A binder at this site has to suit two kinds of chemistry at once. Nonpolar leucine and isoleucine side chains lie among charged and polar groups, and covering the former risks stripping water from the latter without giving them new partners. The target is BrxF, a P-loop-containing protein of the BREX-3 system from Pseudomonadota.

Target sequence: MEVSSIERVVEDLAVMNSKLLLLIGAPDSGKSNLLGELAKRRQLKILNVGAALGQELLTIASPRRNIDAIDLLKSLSDEFSQNDLLLMDNLEILFDQELKLSPLDILKRHSQARCVVAIWPGELKDKRLTYAKIGHPEFREYSCDGVVPFRLN

Starting minibinder, 93 residues: DDRAEKRRLRQEMIEILAQIDADLEALGAAASEEDAEFADRINFALKFYKRWLHRDDDDQSIASMEEAIEALRNILRILERRLERQERERDRD

The predicted pose of the binder on its target:
Amino acid sequence: MEVSSIERVVEDLAVMNSKLLLLIGAPDSGKSNLLGELAKRRQLKILNVGAALGQELLTIASPRRNIDAIDLLKSLSDEFSQNDLLLMDNLEILFDQELKLSPLDILKRHSQARCVVAIWPGELKDKRLTYAKIGHPEFREYSCDGVVPFRLN
Amino acid sequence: DDRAEKRRLRQEMIEILAQIDADLEALGAAASEEDAEFADRINFALKFYKRWLHRDDDDQSIASMEEAIEALRNILRILERRLERQERERDRD
């Protein structure tokens, strides 16, 4: 079962150099359901990044969004972490150009403090992580350095 | 089944967003500087939900969709209270 496979990888993360696991797959691959099953088994909540940041940013003056988003995400990540494991979904807001964030670098920084399992909102193609399409203002491309990719069929 | 429930929840999100957009338009028609800054914060928060609705996949969980709907309903309540205050202030003039 895929849940058993991901749990083995998560256990291995604790002893690996890279503690960031990205769930990657086509839209119908069941990424969120798989993360939900992992959350149930570990008795964890999933940090819905977009919803949580969106709510918190309602109280933040517009000029402070960038700085305060970084601090808010740190606080939310600490709140949702348990047993050195953090589960994250709905990362698309991190790619917003007004926030001026480096989304993969943020995930890597959080993975220094604990194991992180996150749904990647883009693709893995030719060993490169991408978000959005070439030509789109939010397009991003990354190497897999410091990341453990987990593909769903 | 889960696909039918997800479609229902997506339609509910679309409807709440349409109400929020209409209320923002009404607020902007008579907006003070304070109301304009409030509307800007709401519009920024809405970017997530609008992007989320444009995700063309079935891997959104029902729980995360319900969470988003509750957040959108809270935004709508706050916005409607602001509009009611604006209407009362206009009626006193």

The binder meets the target through helix 2, the following loop and part of helix 3. Each step alters the working design, the best so far, and is compared with it. All structures and binding outcomes here come from computation, not measurement.

## Step 1: D58E

D58E scores above the starting design. The binder's Asp58, in the loop after helix 2, only grazes target Pro27 and Asp28. Glutamate keeps the charge and adds a methylene, and the residue now makes a backbone hydrogen bond to Asp28. That bond may outweigh the cost of bringing two negative charges close together. D58E enters the working design.

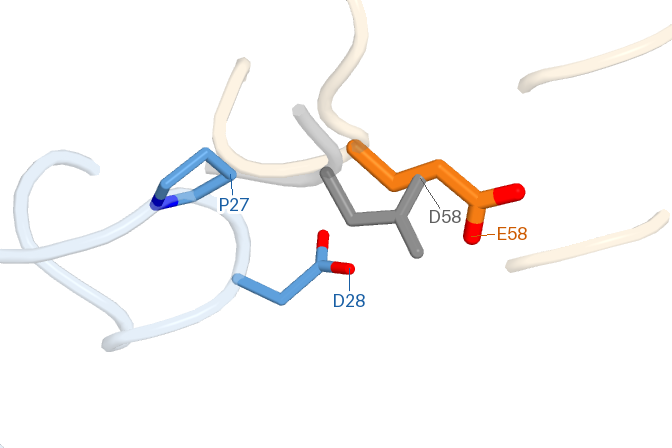
D58E beside target Pro27 and Asp28, with the old side chain in gray, the new one in orange and target residues in blue. Throughout, dashed lines are the polar contacts of just the one model drawn; only those that persist from model to model count as bonds in the text.

## Step 2: F48L

F48L is a predicted loss. On binder helix 2, Phe48 rests against target Gly50 and Asn90, whereas leucine lies against Ile93 and Asp96. Contacts shift elsewhere too, and binder Asp40 loses its hydrogen bond to target Ser62. A broad, flat ring probably covers this surface better than a smaller, branched group. Phe48 stays.

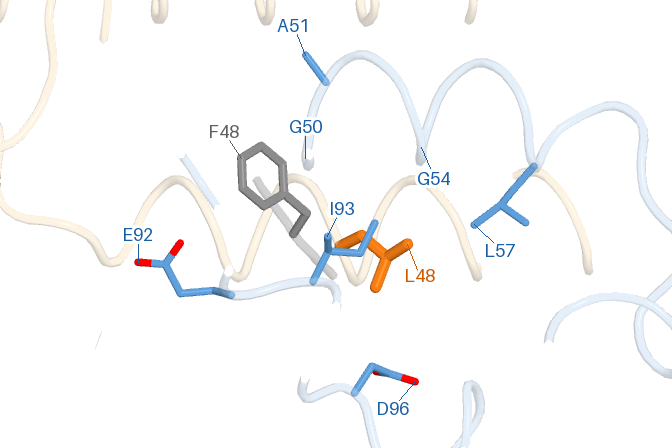
F48L, with target residues including Gly50, Ile93 and Asp96.

## Step 3: F44I

With F44I, the modelled interaction gets much weaker. Phe44, on binder helix 2, sits among target Leu57, Arg65, Asp96, Glu98 and Leu99, where a ring can cover both leucines and the carbon stems of charged side chains. The variant cannot be placed reliably on the target, so poor filling by isoleucine is only an inference. The change is dropped.

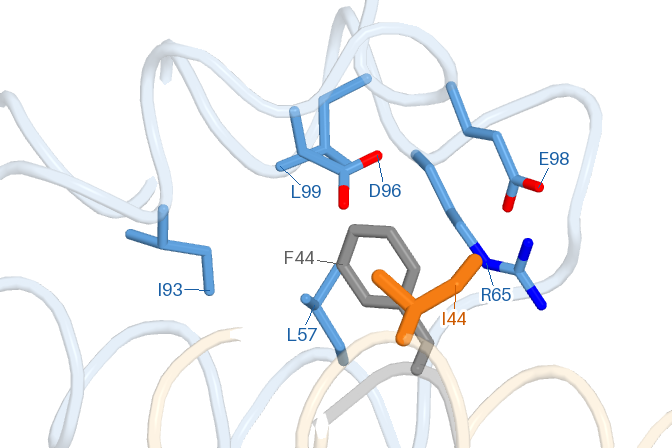
F44I amid target Leu57, Arg65, Ile93, Asp96, Glu98 and Leu99.

## Step 4: R41Y

R41Y scores far below the working design. From helix 2, the binder's Arg41 hydrogen-bonds to the backbone of target Leu58. A stiff tyrosine ring may be unable to reach that backbone as flexible arginine does, although the variant yields no dependable bound structure to check. Arg41 is retained.

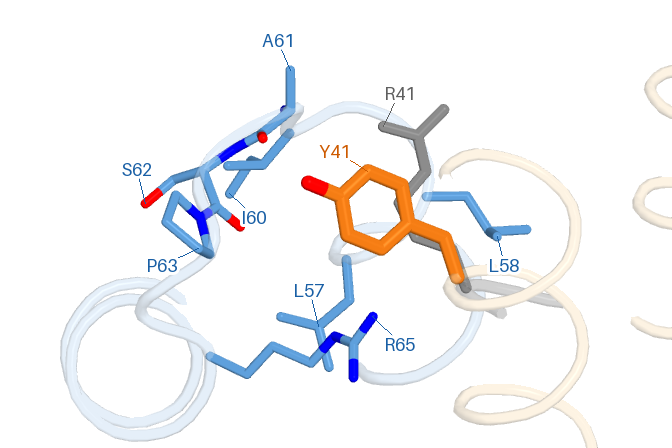
R41Y near target Leu57, Leu58, Ile60 and Arg65.

## Step 5: K47L

K47L is predicted to diminish binding sharply. Lys47, on binder helix 2, forms salt bridges with target Asp96 and Glu98. Leucine would leave these acids without that positive partner, a plausible cause of the loss, but its own contacts are unknown because the modelled placement is uncertain. Lysine stays.

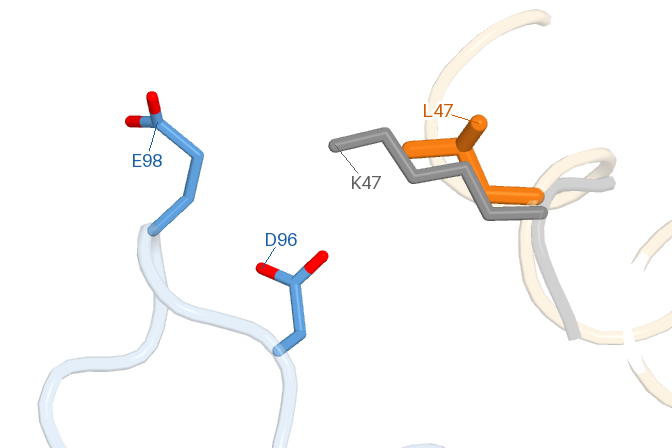
K47L with target Asp96 and Glu98.

## Step 6: A68S

A68S brings a predicted gain. Ala68, on binder helix 3, has no lasting contact with the target. Serine adds a hydroxyl with little extra bulk and hydrogen-bonds to target Asn48, while binder Ser64 gains a backbone hydrogen bond to the same residue. Together these probably help anchor helix 3. A68S is carried forward with D58E.

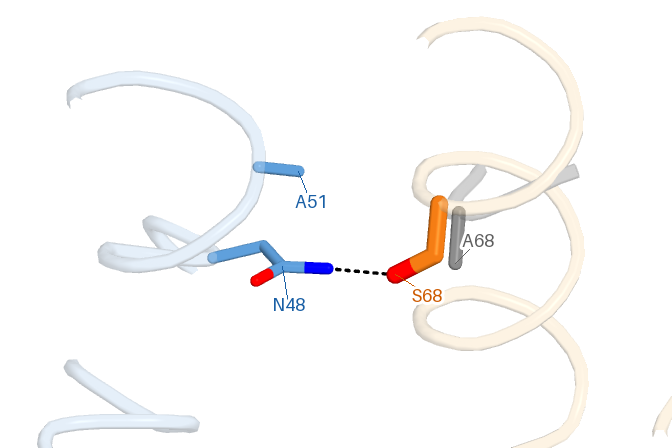
A68S beside target Asn48 and Ala51.

## Step 7: E37R

E37R is inferior by the score. Glu37, on binder helix 2, hydrogen-bonds to the backbone of target Ser62, but arginine finds no stable partner. Binder Asp40 also loses its bond to Ser62. This target loop seems to call for a hydrogen-bond acceptor, whereas the arginine side chain is a donor. Glu37 remains.

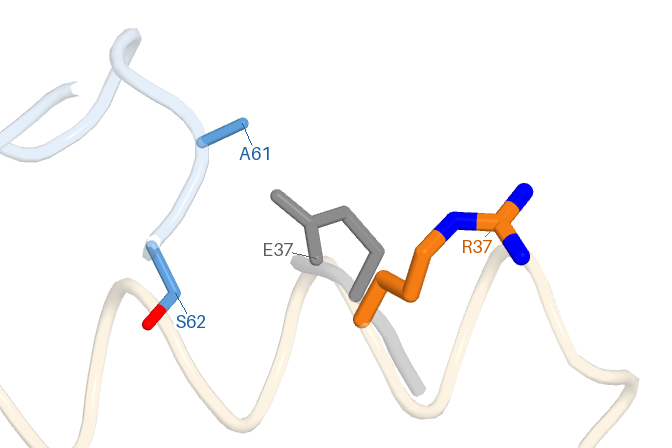
E37R near target Ala61 and Ser62.

## Step 8: A71Q

The modelled interaction gets weaker with A71Q. Ala71, on binder helix 3, lies against target Gln55 and makes a backbone hydrogen bond to it. Glutamine touches target Ala51 and Gln55 but lacks that bond, and binder Ser64 and Ser68 lose theirs to target Asn48. The longer side chain may push the helix out of position, and it is not kept.

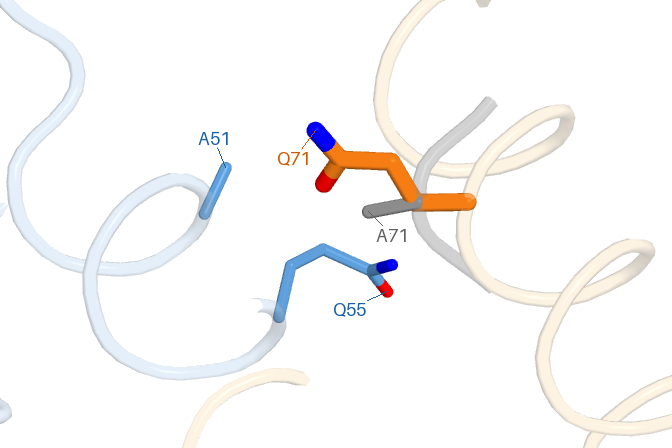
A71Q with target Ala51 and Gln55.

## Step 9: E67D

E67D is predicted to boost binding. On binder helix 3, Glu67 only brushes target Ile46, Asn48 and Ala51, while the shorter aspartate settles against Asn48. Farther away, binder Glu37 gains a hydrogen bond to target Ser62, and binder Arg51 loses its salt bridge to target Asp96. A closer fit at Asn48 may explain the net gain. E67D joins the working design.

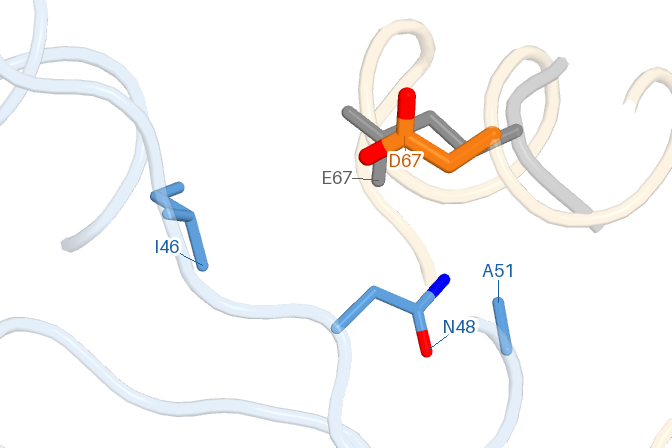
E67D beside target Ile46, Asn48 and Ala51.

## Step 10: F44I

F44I, now made in the updated working design, is a large predicted loss. This time its contacts can be read. Isoleucine still meets target Arg65, Glu98 and Leu99 but misses Asp96, which the ring reaches. Binder Phe48 also leaves Asp96, and binder Glu37 and Asp40 lose hydrogen bonds to target Ser62. New packing elsewhere on helix 2 does not compensate, suggesting that shape matters here as well as nonpolar character. Phe44 is retained.

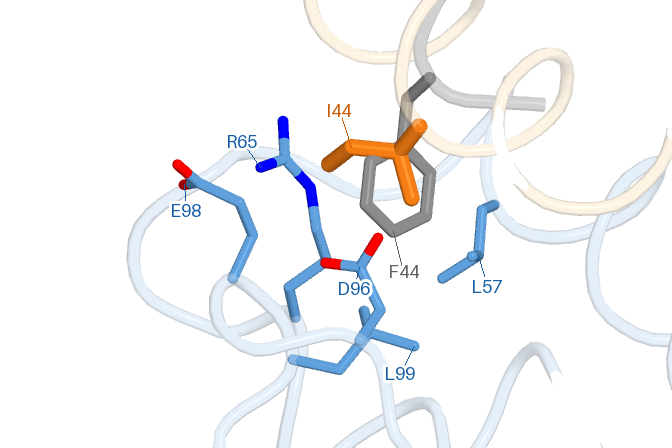
F44I among target Leu57, Arg65, Asp96, Glu98 and Leu99.

## Step 11: I42V

I42V leaves the score essentially unchanged. Ile42, on binder helix 2, makes only glancing contact with target Leu58, and valine does the same. The extra carbon of isoleucine apparently contributes little. The working design keeps Ile42 at this step.

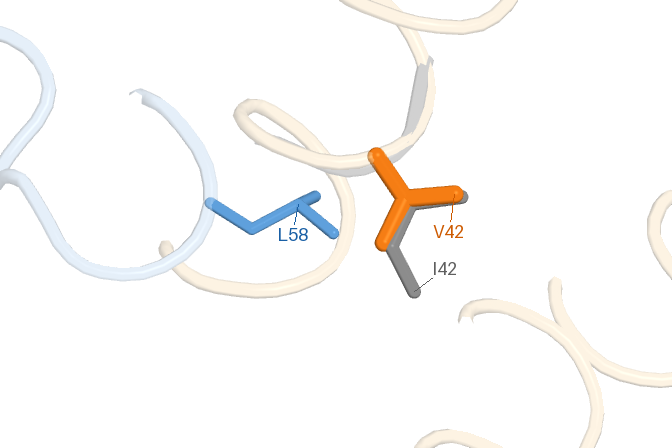
I42V next to target Leu58.

## Step 12: R41Q+F44Y

R41Q+F44Y scores below the working design. Binder Gln41 touches target Leu58 but lacks arginine's hydrogen bond to its backbone. Binder Tyr44 preserves the ring's packing and adds a hydrogen bond to target Asp96. Meanwhile, binder Glu37 and Asp40 lose their bonds to target Ser62. The lost bonds may outweigh what is gained, but neither change is tested alone, so neither can be blamed individually. Both are set aside.

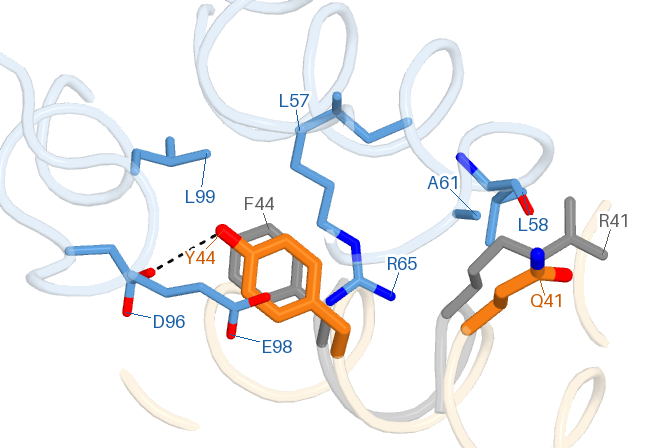
R41Q+F44Y, with target residues including Leu58, Arg65 and Asp96.

## Step 13: I42L

I42L is predicted to diminish binding. Leucine makes fuller contact with target Leu58 than isoleucine does. Binder Tyr49 also gains a hydrogen bond to the backbone of target Ala51, and binder Arg55 gains one to target Asn90. These added contacts do not explain the loss. The change is discarded.

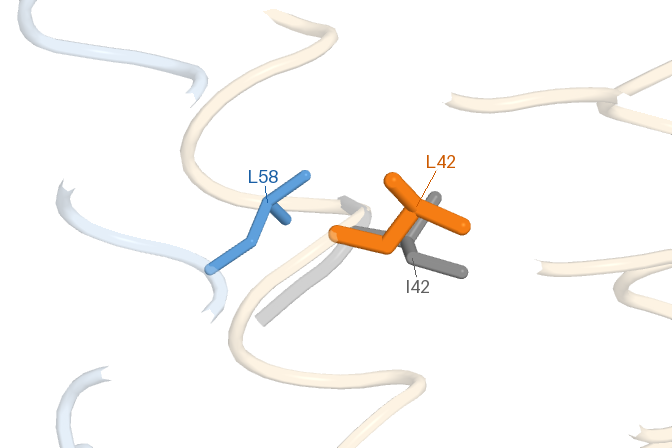
I42L next to target Leu58.

## Step 14: E37R

Repeated with E67D in place, E37R makes the modelled interaction weaker. Binder Glu37 now bonds to both the backbone and the side chain of target Ser62. Arginine holds neither, and the bond from binder Asp40 to Ser62 disappears again. This supports the idea that the loop prefers an acceptor here, and glutamate stays.

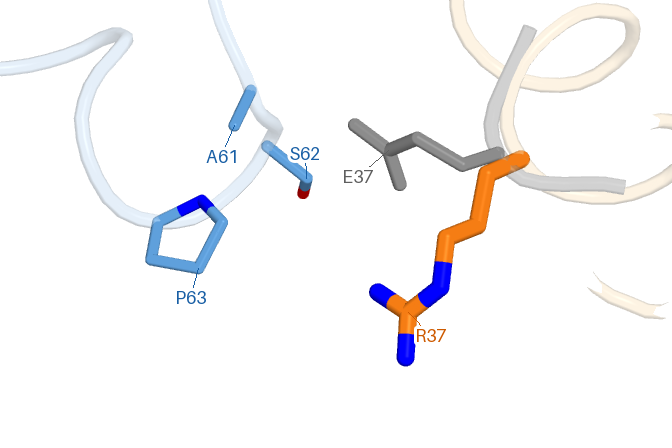
E37R near target Ala61, Ser62 and Pro63.

## Step 15: F44Q

F44Q is far inferior by the score. A flexible, polar amide replaces the binder ring that lies against target Arg65, Asp96, Glu98 and Leu99, and no trustworthy bound arrangement emerges. Taken with the isoleucine results, this suggests that the patch favors a large aromatic surface despite its charged residues. Phe44 remains.

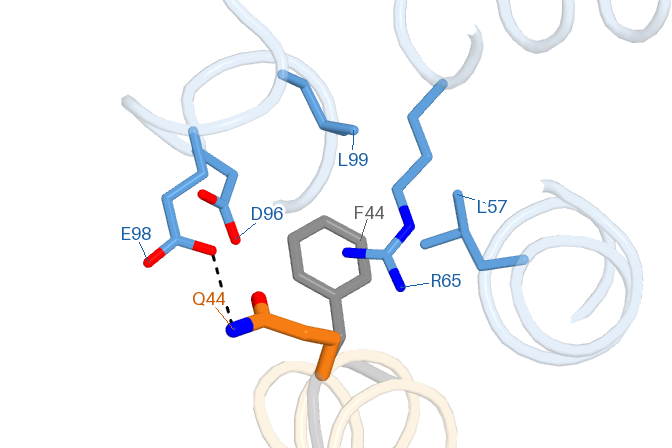
F44Q amid target Leu57, Arg65, Asp96, Glu98 and Leu99.

## Step 16: I42V+R55Y

I42V+R55Y is superior by the score. Binder Val42, like isoleucine, only skims target Leu58. In the binder loop, Tyr55 gives up arginine's salt bridge with target Glu92 and makes no persistent contact in return. Elsewhere, binder Phe44 gains packing against target Leu57 and Ile93, and binder Ala45 against target Gly54.

Since I42V alone makes no difference in the same design, the gain points to R55Y, by itself or in combination with valine. The effect may be indirect, through better seating of helix 2. Both changes are kept.

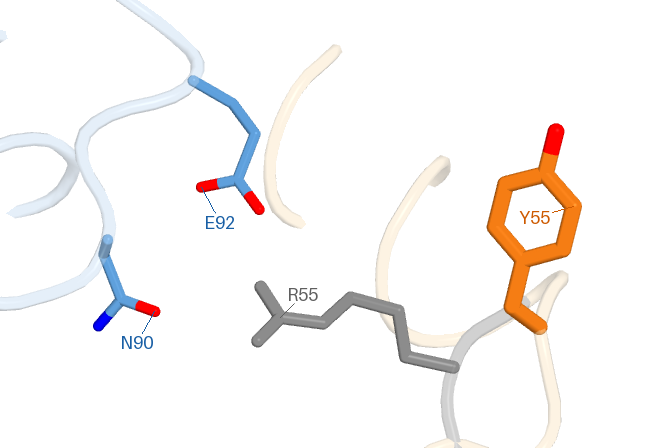
R55Y with target Asn90 and Glu92.

## The resulting design

The best design overall carries I42V+R55Y+D58E+E67D+A68S. It scores far above the start, and its interface is predicted with confidence.

Final sequence: DDRAEKRRLRQEMIEILAQIDADLEALGAAASEEDAEFADRVNFALKFYKRWLHYDDEDQSIASMEDSIEALRNILRILERRLERQERERDRD

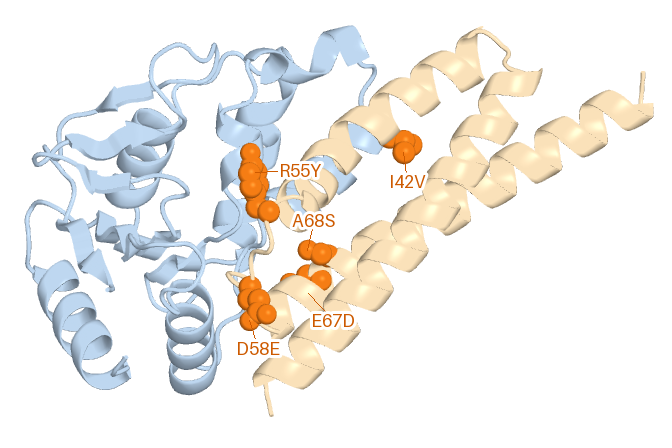
The whole final complex, with the target in pale blue, the binder in pale orange and side chains that differ from the start as orange spheres.

## What BrxF wants from a binder

The predictions favor an interface built on binder helix 2, with aromatic rings flanked by matched polar groups. Phe44 covers the target patch around Leu57, Arg65 and Leu99, and Phe48 lies against target Glu92, Ile93 and Asp96. Around the rings, the models favor a long donor, Arg41, for the backbone of target Leu58 and a positive charge, Lys47, for target Asp96. The binder's acidic Glu37 and Asp40 engage target Ser62.

Along binder helix 3, the predictions favor short side chains: Asp67 and Ser68 near target Asn48, and Ala71 against target Gln55. In the binder loop, glutamate is preferred to aspartate at 58, and the salt bridge from position 55 appears dispensable. Binder Arg51 and Asp59 pair with target Glu138 and Lys31, respectively, though no step tests them.

The changes most to avoid, given their large predicted losses, are removing the ring at binder position 44, placing tyrosine at 41 and replacing the charge at 47 with leucine. The models also disfavor arginine at 37, leucine at 42 or 48, and the bulkier glutamine at 71.